The target is isoform 2 of signal-transducing adaptor protein 1, from Boreoeutheria.

Target sequence: MMAKKPPKPAPRRIFQERLKITALPLYFEGFLLVKRSDHQEYKHYWTELRGTTLFFYTDKKSTIYVGKLDIIDLVCLTGQHSTEKNCAKFTLVLPKEEVHVKTENTESGEEWRGFILTVTEVIRFPL

Starting nanobody, numbered sequentially along its chain: DVQLVESGGGLVQPGGSLRLSCAASESISSINFLAWYRQGPGEQRELVAVITSGGIIIYADSVKGRFTISRDNAKNMVYLLMSNLRPEDTAVYYCNRLRGEPWGQGTQVTVSS

The predicted pose of the binder on its target:
Amino acid sequence: MMAKKPPKPAPRRIFQERLKITALPLYFEGFLLVKRSDHQEYKHYWTELRGTTLFFYTDKKSTIYVGKLDIIDLVCLTGQHSTEKNCAKFTLVLPKEEVHVKTENTESGEEWRGFILTVTEVIRFPL
Amino acid sequence: DVQLVESGGGLVQPGGSLRLSCAASESISSINFLAWYRQGPGEQRELVAVITSGGIIIYADSVKGRFTISRDNAKNMVYLLMSNLRPEDTAVYYCNRLRGEPWGQGTQVTVSS
């Protein structure tokens, strides 16, 4: 079981870490259901896409992420594989991990896919 | 499927400016992610700028501060205003929806003294 906060937090270190994260451009945010390669089931996160990194939080008010995923090396983004019409379902294929995602609805699904593709294509060099 | 036709390219000196235009055959108001790409001699096509229907804009680092993307949904137009052009900006420029196909003919921009 992971601690909700460091036991005897170092406020200056936590503050400086938050400053570094908030200095990154925030492209999109919202709730996602995320299943990483070591997860047994989808987990519900407030998620921020900042720079080329997805930051996962236990809820919208949290300022300390519980996970992160750098997507700069994204190999591909697969399409929807479900008959669910109210959300998008896609997979981030990374060199060492496949991350499965369900969005809140079809509109946010388009936004998530678009921003993920944009940030990985704008920075990635093709050859 | 919407057709997108690029225009406005040409020969310009370093430091010059050009405005590229992209005319759509149908309404673009329902297209969320619209983009400009470019392909230089012997290079792969690269994403230069993206604009969303909600007004979010993202630029490649190589063009930030020099290029401005915009869209006019009423006129079905997408624009790329290029300022302070450099020889490395020489390329065929393409307009498309993000990751869209097919590609148009593009418009050639050549920056040379």
């Amino acid at each position: 079981m992971m601690a909700k906060k460091p036991p005897k937090p170092a406020p200056r270190r936590i503050f400086q870490e938050r400053l570094k994260i908030t200095a990154l451009p925030l492209y999109f945010e919202g709730f996602l259901l995320v299943k990483r390669s070591d997860h047994q089931e989808y987990k519900h996160y407030w998620t921020e896409l900042r720079g080329t990194t997805l930051f996962f939080y236990t809820d919208k008010k949290s300022t300390i992420y519980v996970g992160k995923l750098d997507i700069i090396d994204l190999v591909c983004l697969t399409g929807q594989h479900s008959t669910e019409k109210n959300c998008a379902k896609f997979t981030l294929v990374l060199p060492k991990e496949e991350v499965h995602v369900k969005t809140e609805n079809t509109e946010s699904g388009e936004e998530w896919r678009g921003f993920i593709l944009t940030v990985t294509e704008v920075i990635r060099f093709p050859l | 499927d919407v057709q997108l036709v690029e225009s406005g390219g040409g020969l310009v000196q370093p430091g010059g400016s050009l405005r590229l235009s992209c005319a759509a055959s149908e309404s673009i108001s329902s297209i969320n992610f619209l983009a400009w790409y470019r392909q230089g001699p012997g290079e792969q096509r690269e994403l230069v700028a993206v604009i969303t229907s909600g007004g979010i804009i993202i630029y490649a680092d190589s063009v930030k501060g020099r290029f401005t993307i915009s869209r006019d949904n009423a006129k079905n137009m997408v624009y790329l205003l290029m300022s302070n052009l450099r020889p490395e900006d020489t390329a065929v420029y393409y307009c498309n929806r993000l990751r869209g196909e097919p590609w148009g003919q593009g418009t050639q921009v050549t920056v040379s003294s």

All structures and effects on binding described here come from computational prediction, not from laboratory measurement.

The first trial changes arginine 99 to glycine in the binder's CDR3. The arginine rests against target Leu117 and forms a salt bridge with Glu121. Should this mutation be adopted, the target is expected to be held more weakly. Gly99 only grazes target Phe125, the binder shifts, and its Leu47 loses contact with target Val122. Giving up the salt bridge is a likely cause. The starting design remains the baseline.

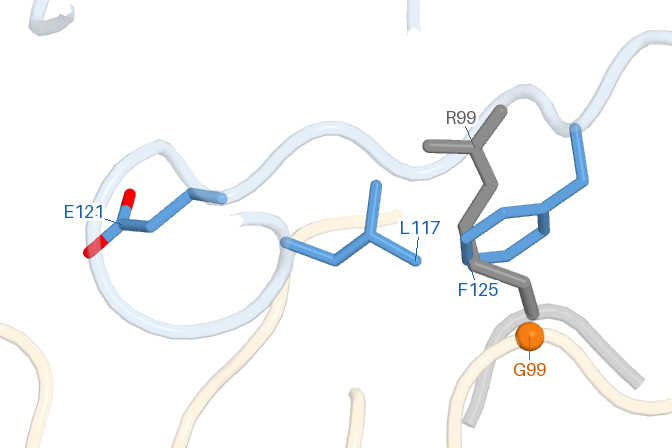
Arginine 99 (gray) to glycine (orange), with target Leu117, Glu121 and Phe125 in blue. Only one of the repeated predictions is pictured each time, with dashes for its possible hydrogen bonds; the description keeps to bonds found in a majority of the models.

Trial 2 changes threonine 52 to histidine in CDR2, where the threonine lies against target Phe115. With this mutation, the binder is predicted to bind more tightly. His52 keeps the Phe115 contact and also reaches target Glu111, touching it and forming a hydrogen bond, while binder Ile58 picks up target Val122. The imidazole ring probably suits this helical site because it offers both a flat surface and polar nitrogens. His52 joins the baseline.

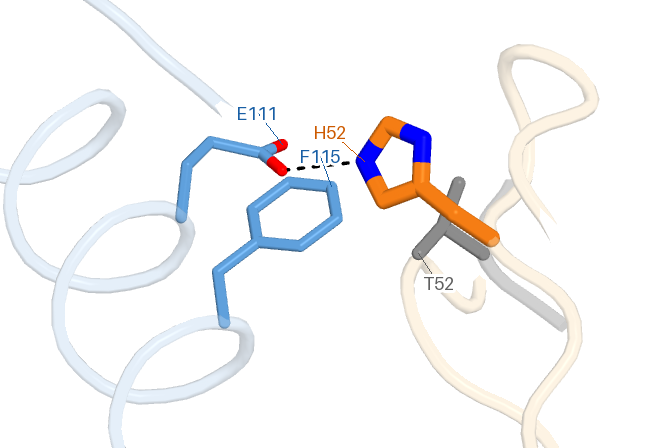
Threonine 52 to histidine, with target Glu111 and Phe115.

Trial 3 combines phenylalanine 33 to leucine in CDR1, isoleucine 56 to proline in CDR2 and leucine 98 to valine in CDR3. Phe33 covers target Glu111, Gly114 and Phe115, Ile56 touches target Tyr27 and Phe115, and Leu98 meets target Gly114. These mutations modify all three loops, and predicted affinity falls sharply. No reliable binding arrangement emerges. Smaller side chains may leave Gly114 uncovered, and proline may distort CDR2, but the effects cannot be separated. The baseline stays.

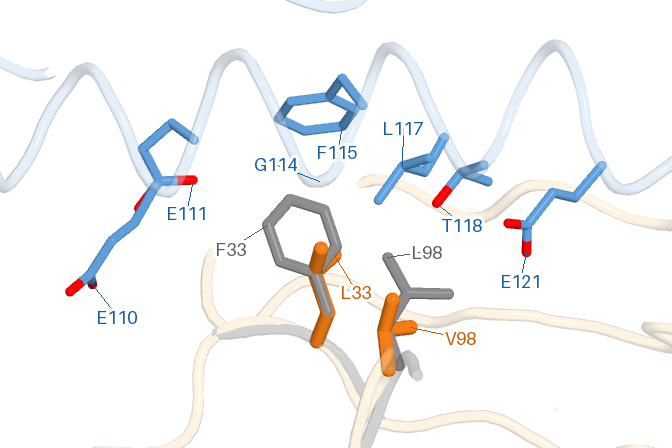
Phenylalanine 33 to leucine and leucine 98 to valine, overlaid on the baseline pose near target Glu111, Gly114 and Phe115.

Trial 4 changes valine 50 to glutamine, isoleucine 56 to leucine and leucine 98 to tyrosine. Val50, in CDR2, sits against target Thr118, Ile56 against target Tyr27 and Phe115, and Leu98 against target Gly114. Should these mutations be adopted, the target is expected to be held far more weakly. The binder cannot be placed with confidence. A polar glutamine or a bulky tyrosine could fit poorly against the helix, though no single mutation can be blamed. None is kept.

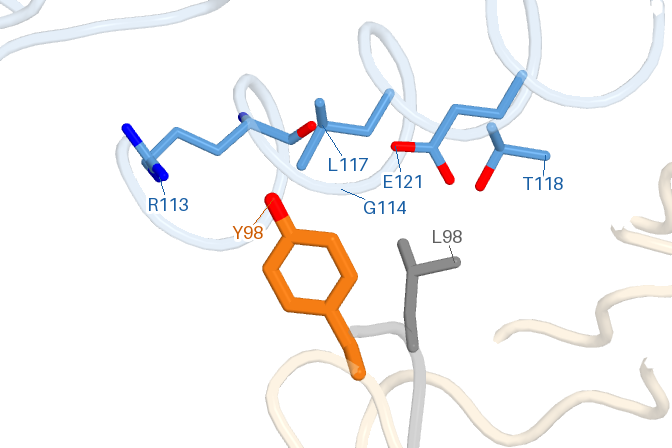
Leucine 98 to tyrosine, overlaid on the baseline pose near target Gly114, Leu117 and Thr118.

Trial 5 brings together valine 50 to isoleucine, isoleucine 56 to proline and arginine 99 to phenylalanine. Val50 contacts target Thr118, Ile56 contacts target Tyr27 and Phe115, and Arg99 lies along target Leu117 while pairing with Glu121. With this set, the binder is predicted to bind much less tightly. Its position is too uncertain to assign new contacts. Phenylalanine cannot form the salt bridge, but either CDR2 mutation could matter as much. The baseline is unchanged.

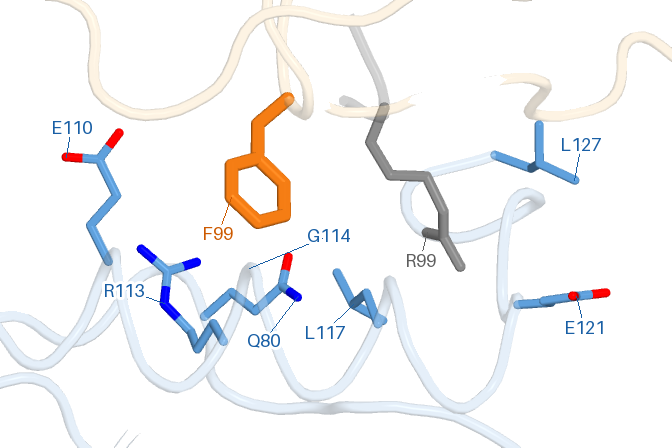
Arginine 99 to phenylalanine, with target residues including Arg113, Leu117 and Glu121.

Trial 6 changes isoleucine 58 to tyrosine in CDR2. The isoleucine touches target Tyr27, Thr118 and Val122. The binder is modified at this one position, and its computed affinity rises. Tyr58 lies across target Thr118, Val119 and Glu121 and hydrogen bonds to Glu121, so the benefit plausibly comes from a broad ring tipped with a hydroxyl. The binder also moves: its framework Tyr37 meets target Ile123, its Leu47 leaves target Val122, and its Arg99 loses the salt bridge to Glu121. Tyr58 is carried forward with His52.

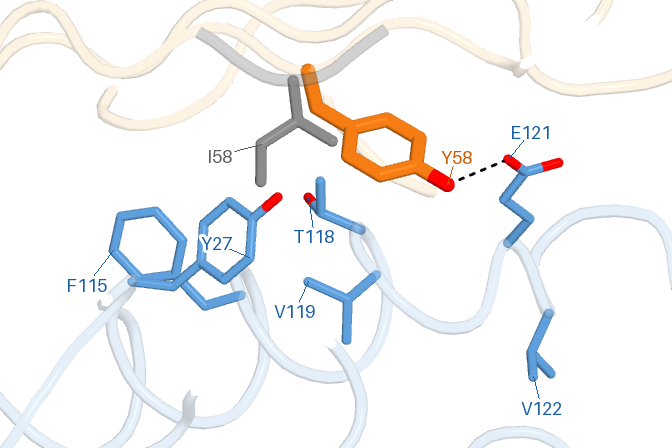
Isoleucine 58 to tyrosine, with target residues including Tyr27, Thr118, Val119 and Glu121.

Trial 7 changes asparagine 32 to leucine in CDR1, along with arginine 99 to glycine and glycine 100 to alanine in CDR3. Asn32 hydrogen bonds to target Glu111, Arg99 now touches target Leu117 close to the positively charged Arg113, and Gly100 has no consistent contact. Should these mutations be adopted, the target is expected to be held more tightly. Leu32 rests against target Glu110 and Glu111, while Gly99 and Ala100 just brush target Phe125. Unlike in the first trial, Arg99 has no salt bridge to lose, and removing it may relieve charge repulsion. The leucine's packing could equally be responsible. All three mutations enter the baseline.

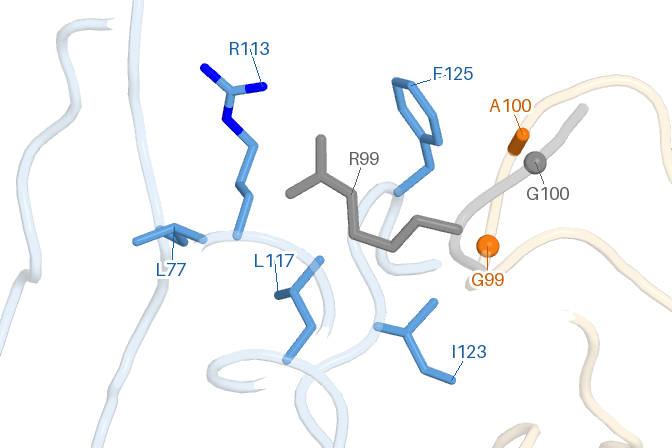
Arginine 99 to glycine and glycine 100 to alanine, with target residues including Arg113, Leu117 and Phe125.

Trial 8 changes histidine 52 to threonine, tyrosine 58 to leucine and glycine 99 to arginine. His52 and Tyr58 lie on the helix and hydrogen bond to target Glu111 and Glu121 respectively, while Gly99 skims target Phe125. With these mutations, the binder is predicted to bind far less tightly. No dependable complex results. A reasonable inference is that losing both rings and their hydrogen bonds is costly, and the returning arginine may add to that. The baseline stands.

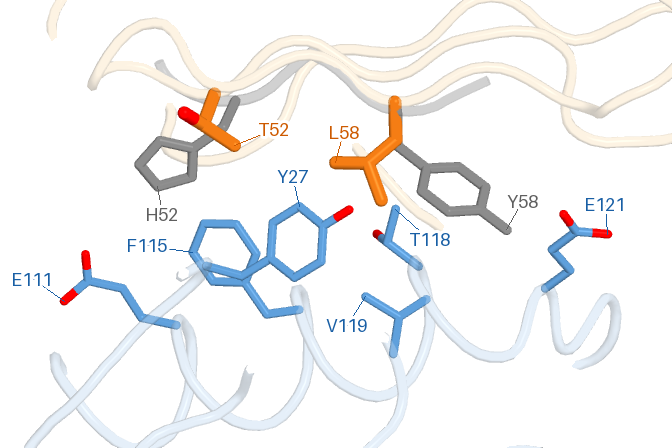
Tyrosine 58 to leucine and histidine 52 to threonine, with target residues including Glu111, Phe115, Thr118 and Glu121.

Trial 9 changes only phenylalanine 33 to valine, replacing the CDR1 ring that covers target Glu111, Gly114 and Phe115. Once the binder is modified this way, its predicted affinity falls steeply. Its placement becomes uncertain. Glycine has no side chain and so leaves a hollow in the helix surface, which a phenyl ring can cover and a short, branched valine probably cannot. Phe33 stays.

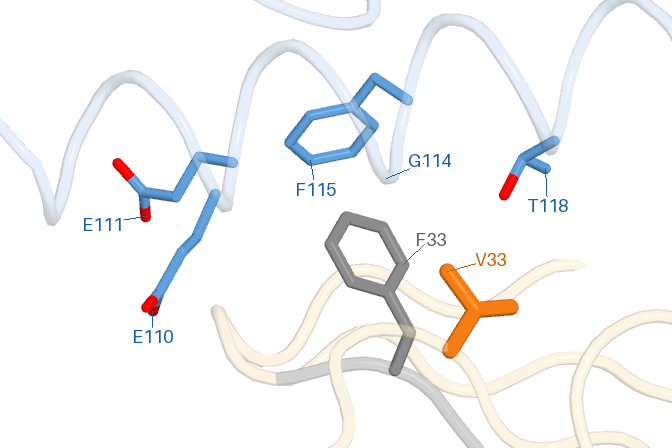
Phenylalanine 33 to valine, with target residues including Glu111, Gly114 and Phe115.

Trial 10 changes phenylalanine 33 to methionine, over the same patch around target Gly114. Should methionine be adopted, the target is expected to be held much more weakly. Again there is no trustworthy pose. Methionine is long and hydrophobic but flexible, which suggests that the flat, rigid shape of the ring matters too. The mutation is dropped.

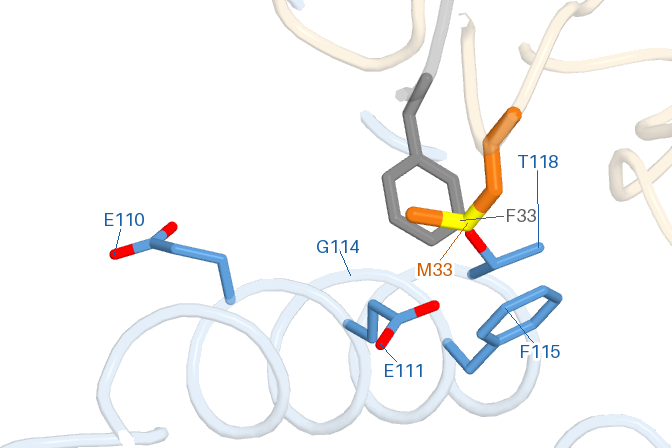
Phenylalanine 33 to methionine, beside target Glu110, Glu111, Gly114, Phe115 and Thr118.

Trial 11 changes valine 50 to isoleucine on its own, at the CDR2 contact with target Thr118. With this mutation, the binder is predicted to bind far less tightly. Ile50 still touches Thr118, but binder Tyr58 loses target Val119. The extra carbon may crowd a snug site and disturb the tyrosine, although so small a change in contacts does not explain the size of the loss. Val50 is retained.

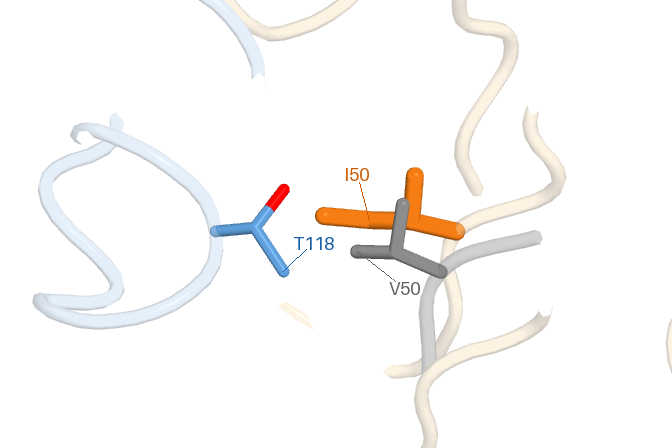
Valine 50 to isoleucine, with target Thr118.

Trial 12 changes valine 50 to tyrosine, again opposite target Thr118. This modification gives the binder another aromatic ring, and its computed affinity drops greatly. The prediction does not settle on a binding mode. Together with the isoleucine result, this suggests that there is little room here for anything larger than valine, which stays in the baseline.

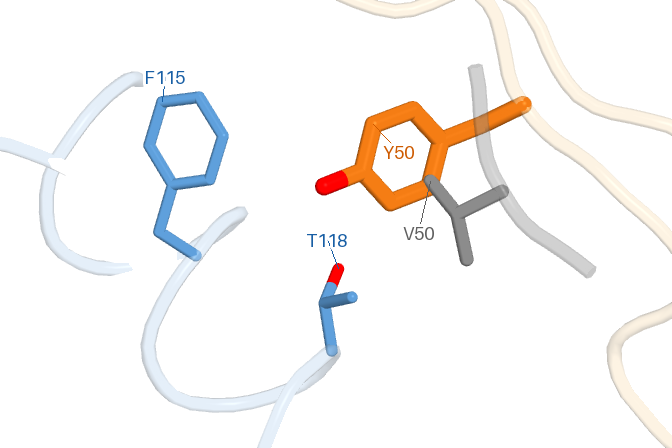
Valine 50 to tyrosine, with target Phe115 and Thr118.

Trial 13 changes leucine 98 to phenylalanine in CDR3, where the leucine sits against target Gly114. Should it be adopted, the target is expected to be held far more weakly. Phe98 keeps Gly114 and adds target Leu117 and Thr118, so the contacts alone do not account for the result. The ring may be too bulky to fit comfortably, and touching more of the target need not mean fitting it better. Leu98 stays.

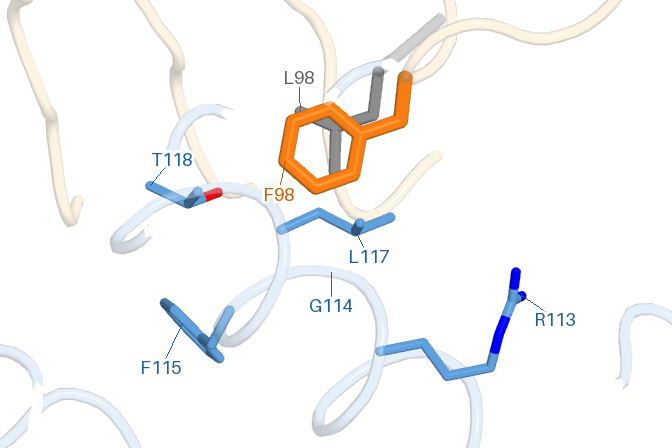
Leucine 98 to phenylalanine, with target residues including Gly114, Leu117 and Thr118.

Trial 14 changes leucine 98 to alanine, shortening the side chain that meets target Gly114. With alanine, the binder is predicted to bind much less tightly. Ala98 loses Gly114 and makes only a glancing contact with target Leu117, and the binder shifts. Since both a larger and a smaller residue fare badly, leucine seems to match the available space. It remains in the baseline.

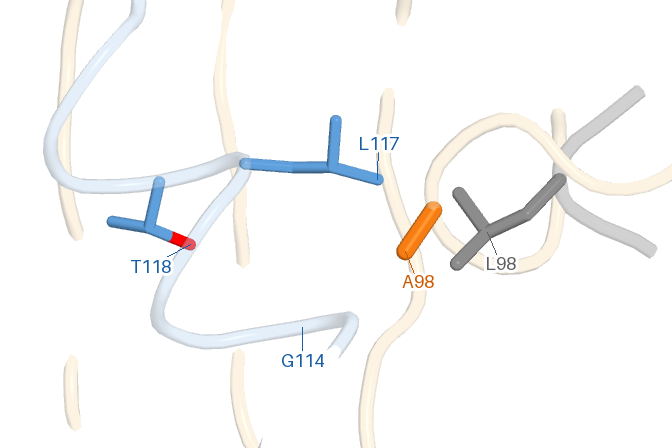
Leucine 98 to alanine, with target Gly114, Leu117 and Thr118.

Trial 15 combines leucine 32 to serine, tyrosine 58 to leucine and glycine 99 to arginine. Leu32 touches target Glu110 and Glu111, Tyr58 spans target Thr118, Val119 and Glu121, and Gly99 hardly reaches target Phe125. When the binder is modified at these sites, its predicted affinity falls sharply.

Ser32 hydrogen bonds to target Glu111, Leu58 touches target Tyr27 and Thr118, and Arg99 forms a salt bridge with target Glu121. The binder repositions, bringing its Leu47 against target Val122 and its His52 against Glu111, and a backbone hydrogen bond links its Leu98 to target Arg113. These gains apparently fail to offset the losses, which include the tyrosine's hydrogen bond to Glu121 and the contact of binder Tyr37 with target Ile123. The individual effects are unresolved, and the baseline stays.

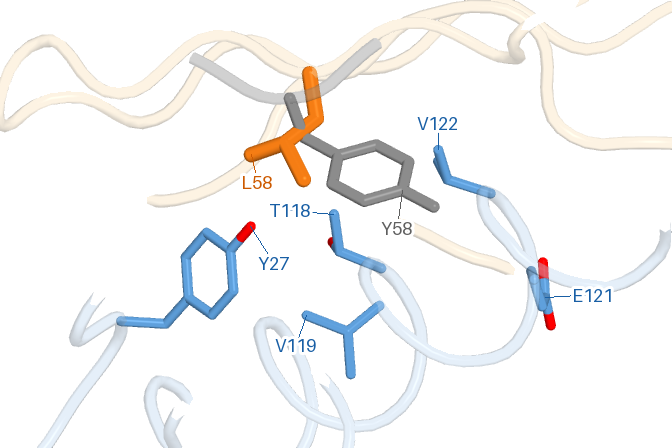
Tyrosine 58 to leucine, with target Tyr27, Thr118, Val119, Glu121 and Val122.

Trial 16 changes phenylalanine 33 to threonine at the CDR1 contact with target Glu111, Gly114 and Phe115. Should threonine be adopted, the target is expected to be held far more weakly. No clear bound position is found. Threonine is shaped much like valine and probably leaves the same gap, with no sign that its hydroxyl compensates. Phe33 is kept.

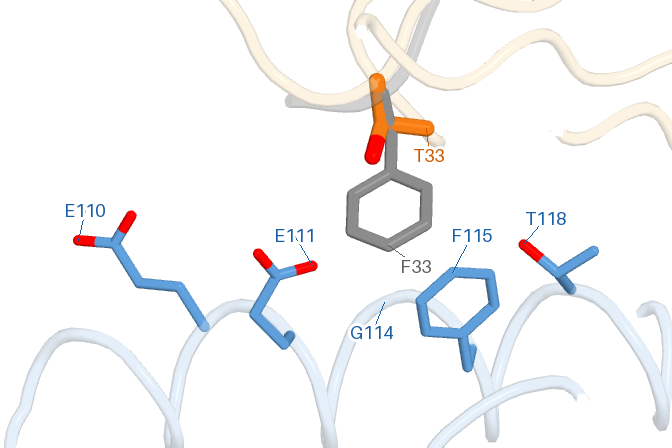
Phenylalanine 33 to threonine, overlaid on the baseline pose near target Glu111, Gly114 and Phe115.

Trial 17 changes histidine 52 to lysine, tyrosine 58 to lysine and glutamate 101 to leucine. His52 and Tyr58 hydrogen bond to target Glu111 and Glu121, and Glu101 in CDR3 leans on target Phe125. With these mutations, the binder is predicted to bind much less tightly.

Lys52 forms a salt bridge with Glu111 and keeps target Phe115, while Lys58 forms one with Glu121 and keeps target Thr118 but not Val119. Leu101 touches target Phe125 and Pro126, binder Trp103 gains target Ile123, and binder Ile56 loses target Tyr27. The contacts offer no clear explanation. Flexible lysines may pack less well than rings and are costly to strip of water, but Leu101 could also contribute. None of the mutations is kept.

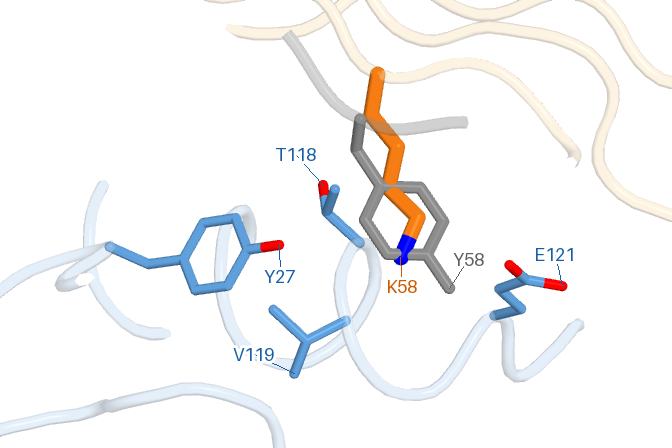
Tyrosine 58 to lysine, with target Tyr27, Thr118, Val119 and Glu121.

Trial 18 changes phenylalanine 33 to glutamate, where the ring meets target Glu111, Gly114 and Phe115. Through this mutation the binder gains a negative charge, and its computed affinity falls steeply. The complex cannot be modelled reliably. Repulsion from target Glu110 and Glu111 is possible, but uncharged replacements also fare badly, so loss of the ring is the simpler explanation. The baseline is unchanged.

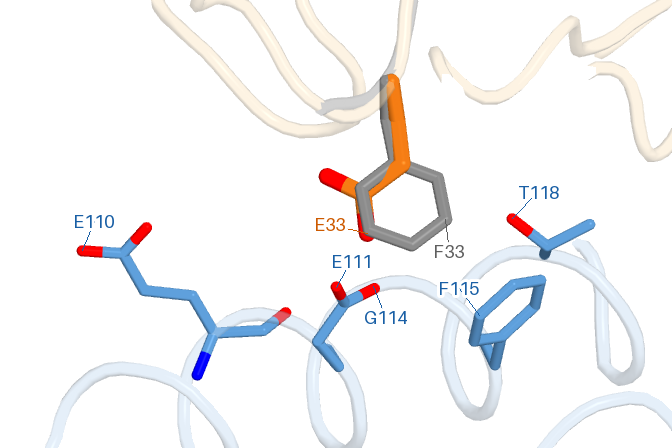
Phenylalanine 33 to glutamate, overlaid on the baseline pose near target Glu110, Glu111, Gly114 and Phe115.

The best design overall is the baseline from trial 7, which carries Leu32, His52, Tyr58, Gly99 and Ala100. It has a confidently modelled interface and is predicted to bind far more tightly than the starting nanobody.

Final sequence: DVQLVESGGGLVQPGGSLRLSCAASESISSILFLAWYRQGPGEQRELVAVIHSGGIIYYADSVKGRFTISRDNAKNMVYLLMSNLRPEDTAVYYCNRLGAEPWGQGTQVTVSS

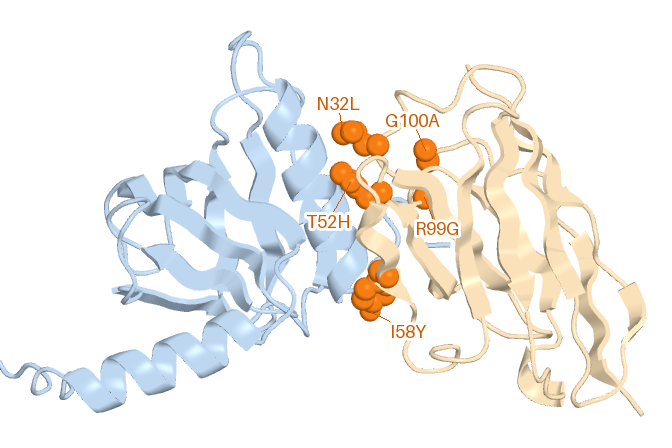
The final complex, with the target in pale blue, the binder in pale orange and the side chains that differ from the start as orange spheres.

The predictions favor a binder that fits closely along the target helix from Glu110 to Val119. At its center they favor a phenyl ring at binder position 33 and a medium-sized leucine at 98, both over target Gly114, with a compact valine at 50 against target Thr118. On either side they favor rings that both pack and hydrogen bond: His52 for target Phe115 and Glu111, and Tyr58 for target Thr118, Val119 and Glu121. Around the edge, binder Ile56 meets target Tyr27 and Phe115, framework Tyr37 and Arg45 meet target Ile123, and binder Leu47 and Glu101 meet target Glu121 and Phe125 respectively.

Binder Leu32, Gly99 and Ala100 are supported only as a group, and arginine at 99 looks useful in the starting pose but dispensable once Tyr58 engages target Glu121. The predictions disfavor nonaromatic replacements at 33, larger residues at 50, and either phenylalanine or alanine at 98. They also disfavor the tested combinations that give up Tyr58, with or without His52, even when new salt bridges form.